The binder covers a sheet edge and the neighbouring nonpolar surface of a class I SAM-dependent methyltransferase from Priestia filamentosa. It is a 79-residue minibinder that pairs its single strand with that edge and lays its third helix across the sheet. All structures and binding effects described here are predicted by a model, and none is an experimental finding.

Target sequence: MDIYRRDPSIKMLRIAQQRTKKVGVNANFIHGEVEGITGKFTGATCMLVLHFLKEAEQEKLLKEISERLKSGDPLFVASIVGEKGSEFQWQMKAWKEYMLSNGIPIEEWLNFEKSIDNTIRLISSAKMKHLLNRSGFTEVTKFYKGFLVEGWVGVNG

Starting binder: DDEELEELLEKQQKLLDEIAGVDNPDDVLEAMKEFLEEIKDSADDPVLKLIIWDFIAEIQIEVGQRFNIVGYIFYMEDD

Predicted complex (target, then binder):
Amino acid sequence: MDIYRRDPSIKMLRIAQQRTKKVGVNANFIHGEVEGITGKFTGATCMLVLHFLKEAEQEKLLKEISERLKSGDPLFVASIVGEKGSEFQWQMKAWKEYMLSNGIPIEEWLNFEKSIDNTIRLISSAKMKHLLNRSGFTEVTKFYKGFLVEGWVGVNG
Amino acid sequence: DDEELEELLEKQQKLLDEIAGVDNPDDVLEAMKEFLEEIKDSADDPVLKLIIWDFIAEIQIEVGQRFNIVGYIFYMEDD
């Protein structure tokens, strides 16, 4: 609680948001970073990347991670997950109230809200699980849910 | 086992204390990389490995949960 109130996390989030806007989500940039890695990994995360990519690019990225991750070792993924509907609307309202009450400027929230179905591609939980299974991961399990952010873990084959 | 877990939890708390006052995202990411190097021997234990990477993932979620954030791919190279 105190760490959150001192807001190194909020400053980090604002800087990360600025970097995203300046660079934009570029599948080639993200793929280039993974493709340039020649070693093997013993663990990996892929956080808040997939929802900026087209479906074919999502699968390509995850397969490139799978090719470099040791068999049996984990990948942790986080993404914005949702399907349009009443649950989505309720979660968006709750998330907005939470963020505004913690001091997030309304214009930043409105810019994020406009990104939905523009720069942010909603992925359903079922699609996330299917995508991970199809990309070489087993024992795919959700480990985190915070508003519309879901975290998933998979074991590389 | 319990002793290795306690040592890991102490190092996790040390990282949280270290980044609490940091307002530069690159410095936070570097501290996380240094943490991974410090605990890499523990990262071979299957149970500790999951605890370590879950901790890393949750920090990254908190850092990146704001709108339009930069995505991160963290990894630890195998020796």

Each round changes the reference, meaning the best binder so far, and only improvements are carried forward.

After Pro25Ala, does the binder bind more or less avidly? Apparently neither; predicted binding is about the same. Alanine gives up proline's contact with target Ile15, and binder Asp26 loses its salt bridge to target Arg19, suggesting that neither interaction is essential.

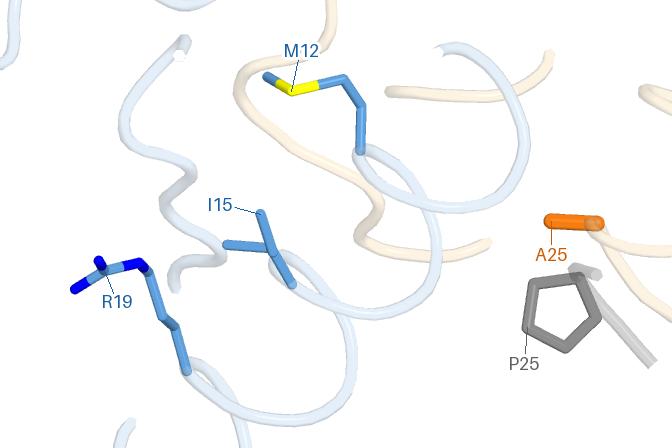
Pro25Ala near target Met12, Ile15 and Arg19, with the old side chain gray, the new one orange and target residues blue. Dashes in these pictures mark polar contacts in a single prediction; the description keeps to bonds found in a majority of the models.

Is binding preserved, improved or reduced following Lys49His? Preserved, by prediction. This third-helix position loses its salt bridge to target Asp73 but still meets target Thr42 and Pro74. New contacts elsewhere may compensate.

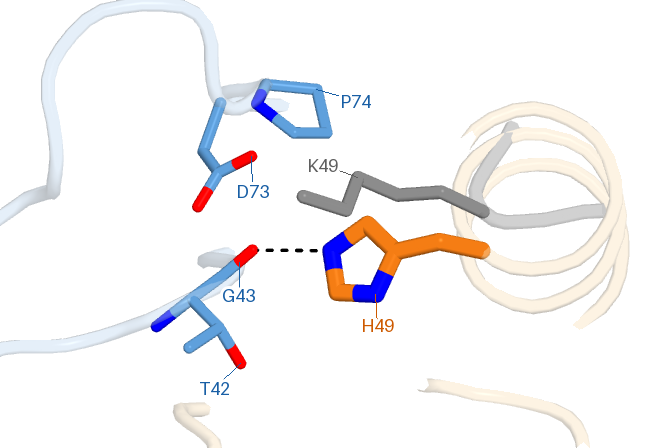
Lys49His near target Thr42, Asp73 and Pro74.

Does the Asp54Ile, Ile61Phe and Glu62Asp variant weaken or strengthen the association? It weakens it in the model, leaving no reliable placement. Binder Ile61 sits against target Ala78, Phe143 and Tyr144, where a ring may be too bulky, though the changes cannot be separated.

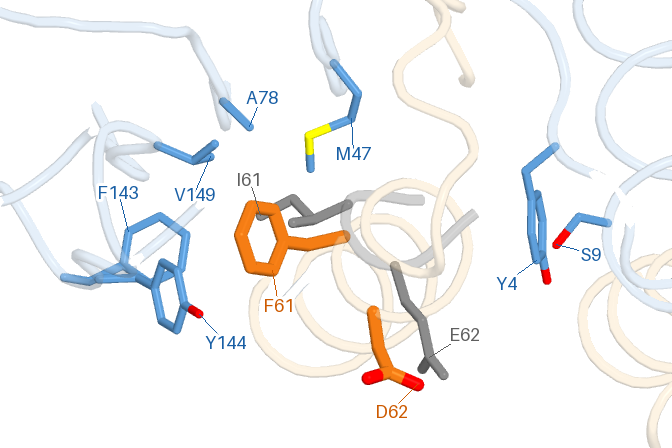
Ile61Phe and Glu62Asp near target Ala78, Phe143 and Tyr144.

After Ala20Phe, Gln60Ile, Gln65Trp and Tyr72Ser, is binding more or less avid? Less avid, the prediction suggests, with an uncertain pose. Isoleucine cannot reproduce the hydrogen bond from binder Gln60 to target Thr45, one possible cause among several.

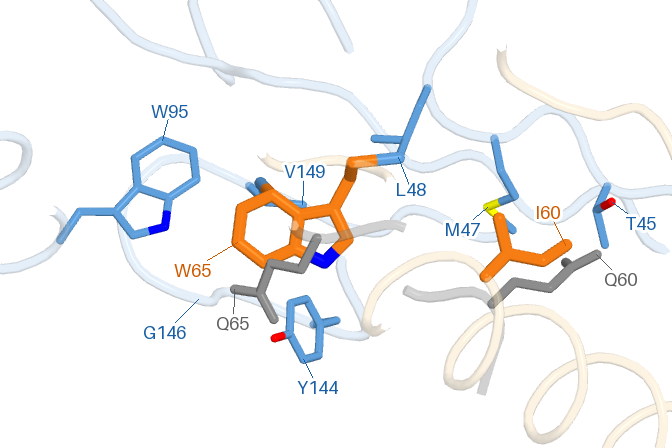
Gln65Trp and Gln60Ile near target Thr45, Met47 and Val149.

Is binding preserved, improved or reduced following Ile19Val, Asn24Val, Gln65Phe and Gly71Met? Predicted binding is reduced. Binder Gly71 only grazes target Met47, Leu48 and Val49, and methionine might crowd this loop, but no dependable pose supports an explanation.

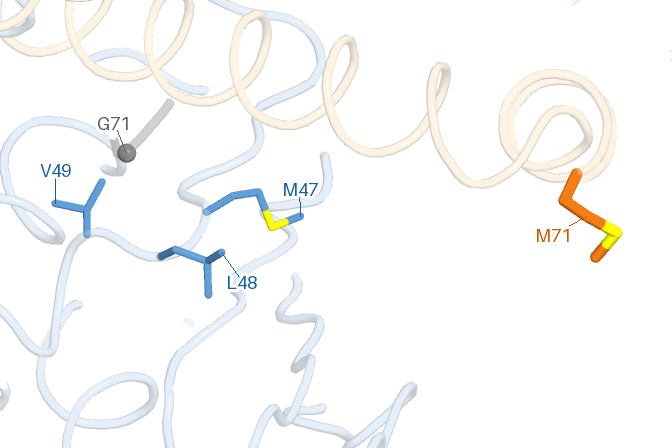
Gly71Met, laid onto the earlier pose, near target Met47, Leu48 and Val49.

Does pairing Leu50Ile with Ile61Pro weaken or strengthen the association? It is predicted to weaken it, and the placement is unclear. Both positions face nonpolar target residues from the third helix, which proline, lacking a backbone amide hydrogen, probably distorts.

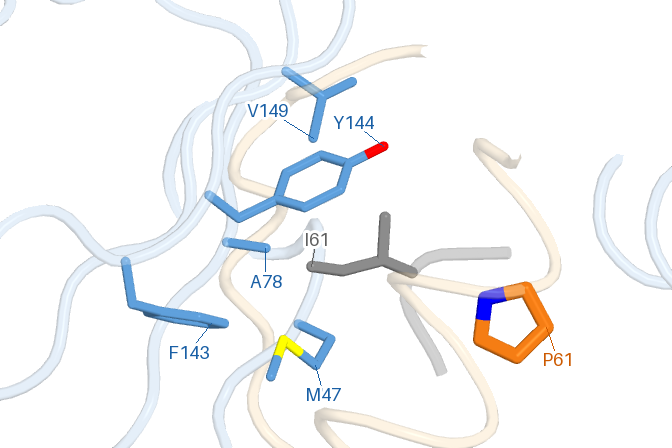
Ile61Pro, laid onto the earlier pose, near target Ala78, Phe143 and Tyr144.

After Ile19Val, Gln60Arg and Glu77Ile, does the binder hold on more or less avidly? Less avidly in the model, with no settled pose. Arginine may be too long and charged for the place binder Gln60 occupies against target Thr45 and Met47, though it is not tested alone.

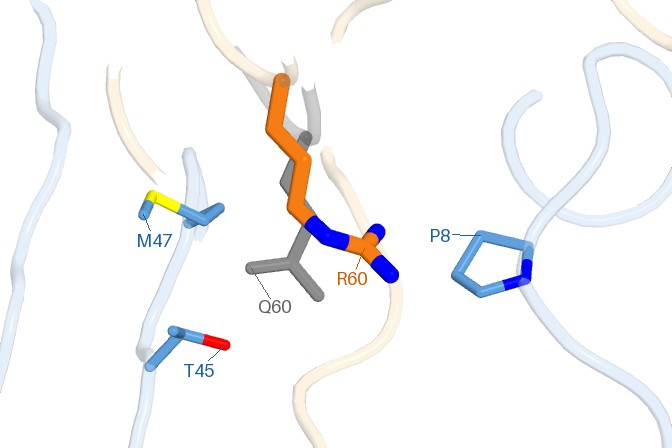
Gln60Arg near target Pro8, Thr45 and Met47.

Is binding preserved, improved or reduced following Trp53Phe and Arg66Lys? Improved, by prediction, and this becomes the reference. Phenylalanine keeps tryptophan's contacts with target Gly43, Ala44, Thr45 and Phe76, while binder position 66 stays peripheral. The smaller ring may seat the helix better, but either change could be responsible.

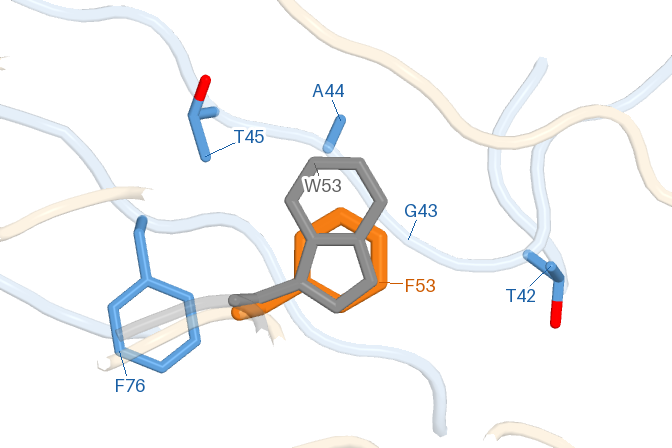
Trp53Phe near target Gly43, Ala44, Thr45 and Phe76.

Does Met76Leu weaken or strengthen the association? It strengthens the modelled association and is kept. This strand residue retains its backbone hydrogen bonds to target Thr42 and Gly43 and trades target Met1 for Ile10. The binder's second helix also gains contacts with target Ile10, Met12 and Arg14, so branched leucine may allow a closer overall fit.

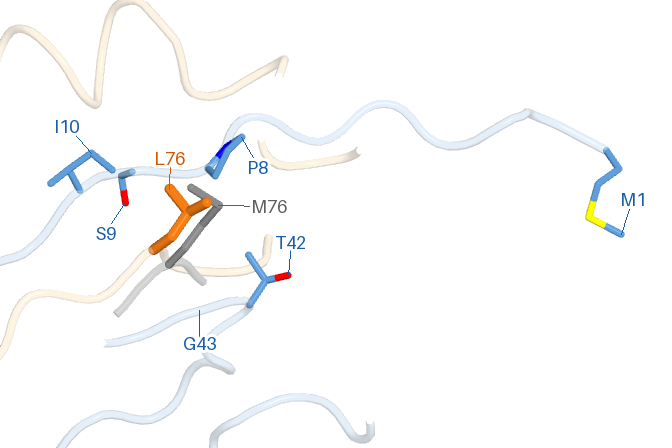
Met76Leu near target Met1, Ile10, Thr42 and Gly43.

After Lys33Arg, Ala57Met, Tyr75Leu and Leu76Gln, is binding more or less avid? Far less avid, as computed, with no trustworthy pose. Methionine may overfill the space binder Ala57 occupies against target Met47, Phe76 and Phe143, and glutamine makes a nonpolar contact polar. No single cause is isolated.

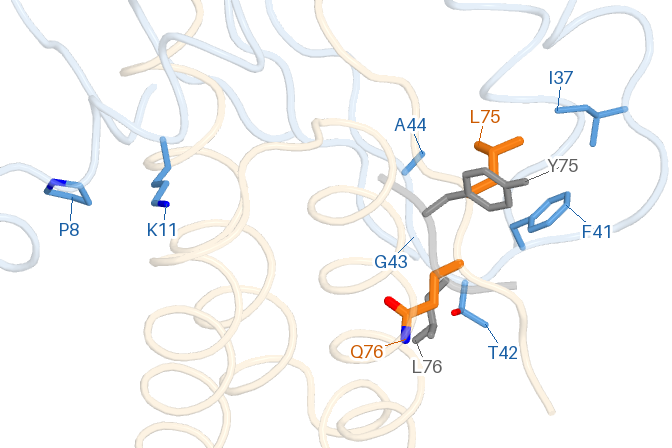
Tyr75Leu and Leu76Gln near target Lys11, Phe41 and Thr42.

Is binding preserved, improved or reduced following Tyr72Val? Reduced, in the prediction. This strand position loses its contact with target Arg14 and its backbone pairing with target Met47, moving toward target Val34, Cys46, Leu61 and Ile65. Second-helix contacts also go, so the cost may lie in the rearrangement more than in valine itself.

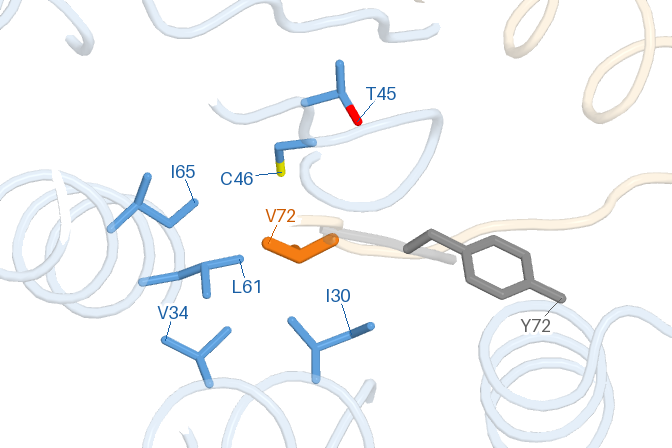
Tyr72Val, with the old binder laid onto the new pose, near target Val34, Cys46 and Leu61.

Does Glu77Pro weaken or strengthen the association? It greatly weakens the predicted association. Binder Glu77 hydrogen-bonds to target Ser9 through both backbone and side chain, whereas proline merely brushes target Lys40, Phe41 and Thr42. Proline cannot donate a backbone hydrogen bond, which plausibly breaks the pairing.

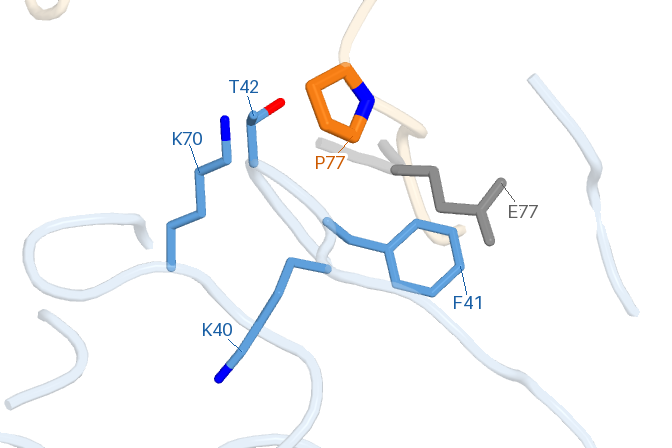
Glu77Pro, with the old binder laid onto the new pose, near target Lys40, Phe41 and Thr42.

After Leu76His, does the binder bind more or less avidly? Far less avidly, the model suggests. Contact with target Ile10 and pairing with target Thr42 and Gly43 give way to contacts with target Asn26 and Phe41. A polar ring seems ill suited to a site that accepts leucine or methionine.

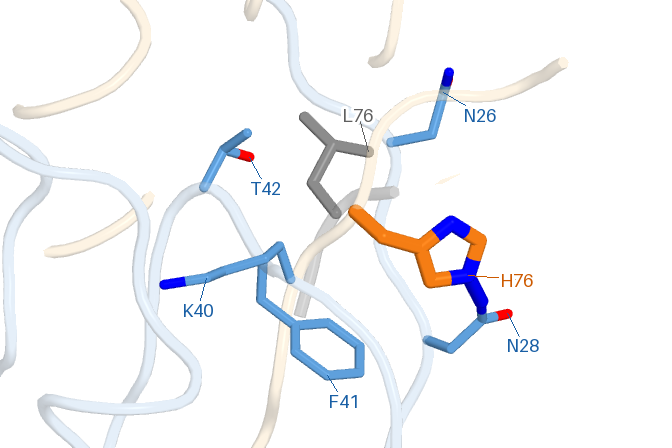
Leu76His, with the old binder laid onto the new pose, near target Asn26, Phe41 and Thr42.

Is binding preserved, improved or reduced following Gly71Pro, Tyr72Val and Tyr75Ala? Predicted binding improves, giving a new reference despite lost second-helix contacts. Binder Pro71 meets target Phe52, Ala75 still touches target Phe41, and Val72 this time keeps the pairing with target Met47. Proline may steady the loop. Since Tyr72Val alone is unfavorable, its companions appear to matter.

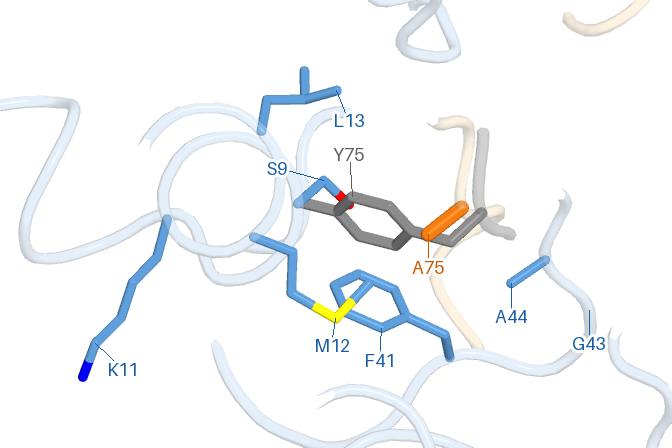
Tyr75Ala near target Lys11, Leu13, Phe41 and Ala44.

Does the Lys33Ala, Lys40Arg, Gln65Leu and Phe74Leu variant weaken or strengthen the association? It strengthens it in the model and becomes the reference. Binder Leu65 gives up glutamine's hydrogen bonds to target Tyr144 and Gly146 and nestles among target Trp95, Tyr98, Phe147 and Val149. Binder Leu74 adds contact with target Ile10, and Glu62 now hydrogen-bonds to target Tyr98, while binder positions 33 and 40 make little or no contact. Better nonpolar packing is a plausible reason, though no change is isolated.

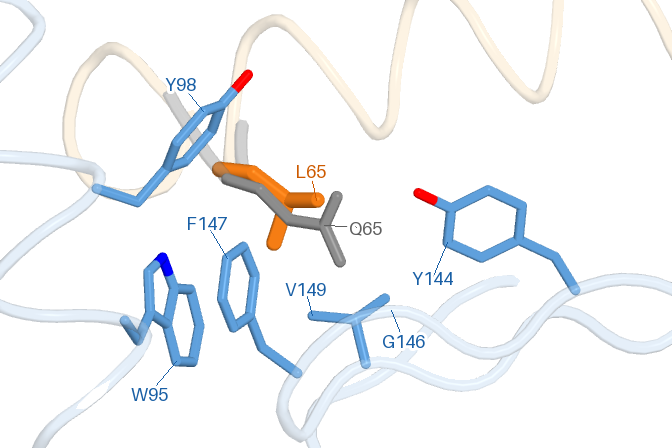
Gln65Leu near target Trp95, Tyr98, Phe147 and Val149.

After Leu50Phe, is binding more or less avid? Less avid, by prediction. The ring keeps target Pro74 but exchanges target Phe76 for Val155, and binder Glu58 loses target Tyr144. The extra bulk may nudge the third helix out of place.

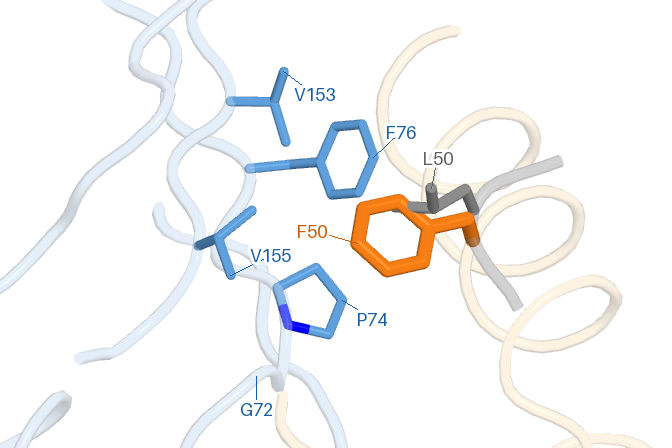
Leu50Phe near target Pro74, Phe76 and Val155.

Is binding preserved, improved or reduced following Glu37Ala, Leu65Ile, Pro71Ile and Val72Leu? Sharply reduced, as modelled. Binder Ile65 retains leucine's partners, but Ala37 loses the hydrogen bond to target Ile10, and binder position 71 replaces 72 in pairing with target Met47. That slip along the strand may explain the loss.

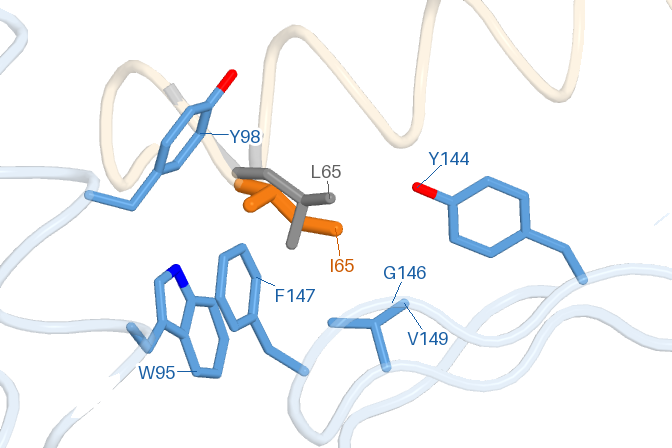
Leu65Ile near target Trp95, Tyr98, Tyr144 and Phe147.

Does the Ile69Leu, Val72Ser, Leu74Met and Glu77Pro variant weaken or strengthen the association? It is expected to weaken it. Binder position 69 loses target Phe52, position 72 loses target Met12, and position 74 trades target Ile10 for Val23. Binder Pro77 again lacks the pairing with target Ser9, making it a likely contributor.

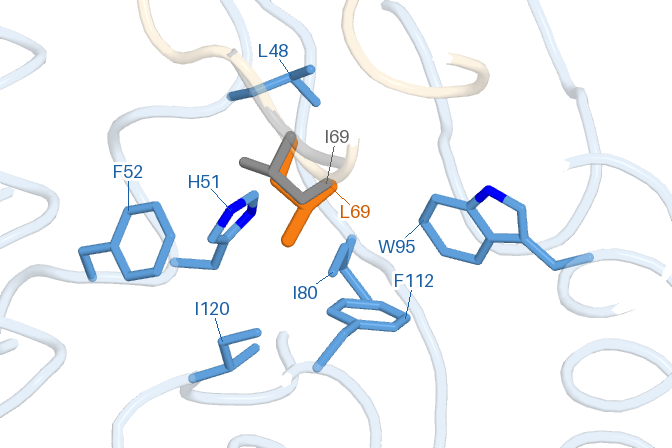
Ile69Leu near target Leu48, Phe52, Trp95 and Phe112.

The best design is the reference from the fifteenth round, predicted to bind far better than the start and with a confidently modelled interface. It carries Lys33Ala, Lys40Arg, Trp53Phe, Gln65Leu, Arg66Lys, Gly71Pro, Tyr72Val, Phe74Leu, Tyr75Ala and Met76Leu.

Final binder: DDEELEELLEKQQKLLDEIAGVDNPDDVLEAMAEFLEEIRDSADDPVLKLIIFDFIAEIQIEVGLKFNIVPVILALEDD

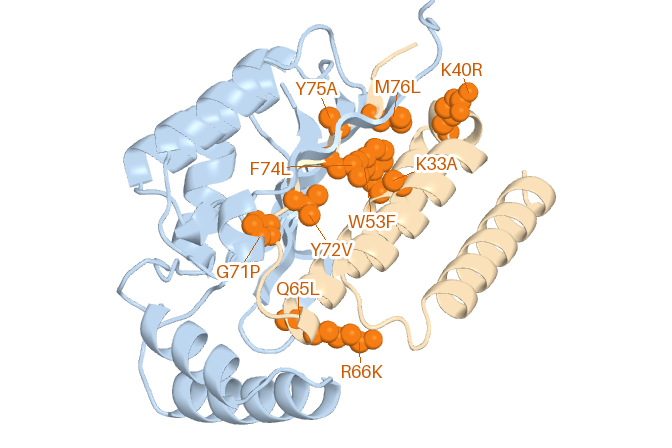
The final complex, with the target pale blue, the binder pale orange and side chains that differ from the start as orange spheres.

The predictions favor a binder whose residues 71 to 78 pair by backbone with two target segments, Ser9 to Ile15 and Lys40 to Met47. Along this stretch they favor leucine at 76, a residue able to donate a backbone hydrogen bond at 77, and the combination of Pro71, Val72, Leu74 and Ala75. On the binder's third helix, Leu50, Phe53, Ala57 and Ile61 cover the nonpolar sheet face, with Gln60 hydrogen-bonding to target Thr45. Binder Leu65 and Ile69 supply aliphatic side chains to the aromatic patch around target Trp95.

Binder positions 25 and 49 appear more tolerant. The predictions argue against proline at 77, histidine at 76, phenylalanine at 50 and Tyr72Val on its own. Less certainly, because those changes come in groups, they discourage enlarging Ala57 or replacing Gln60 or Ile61.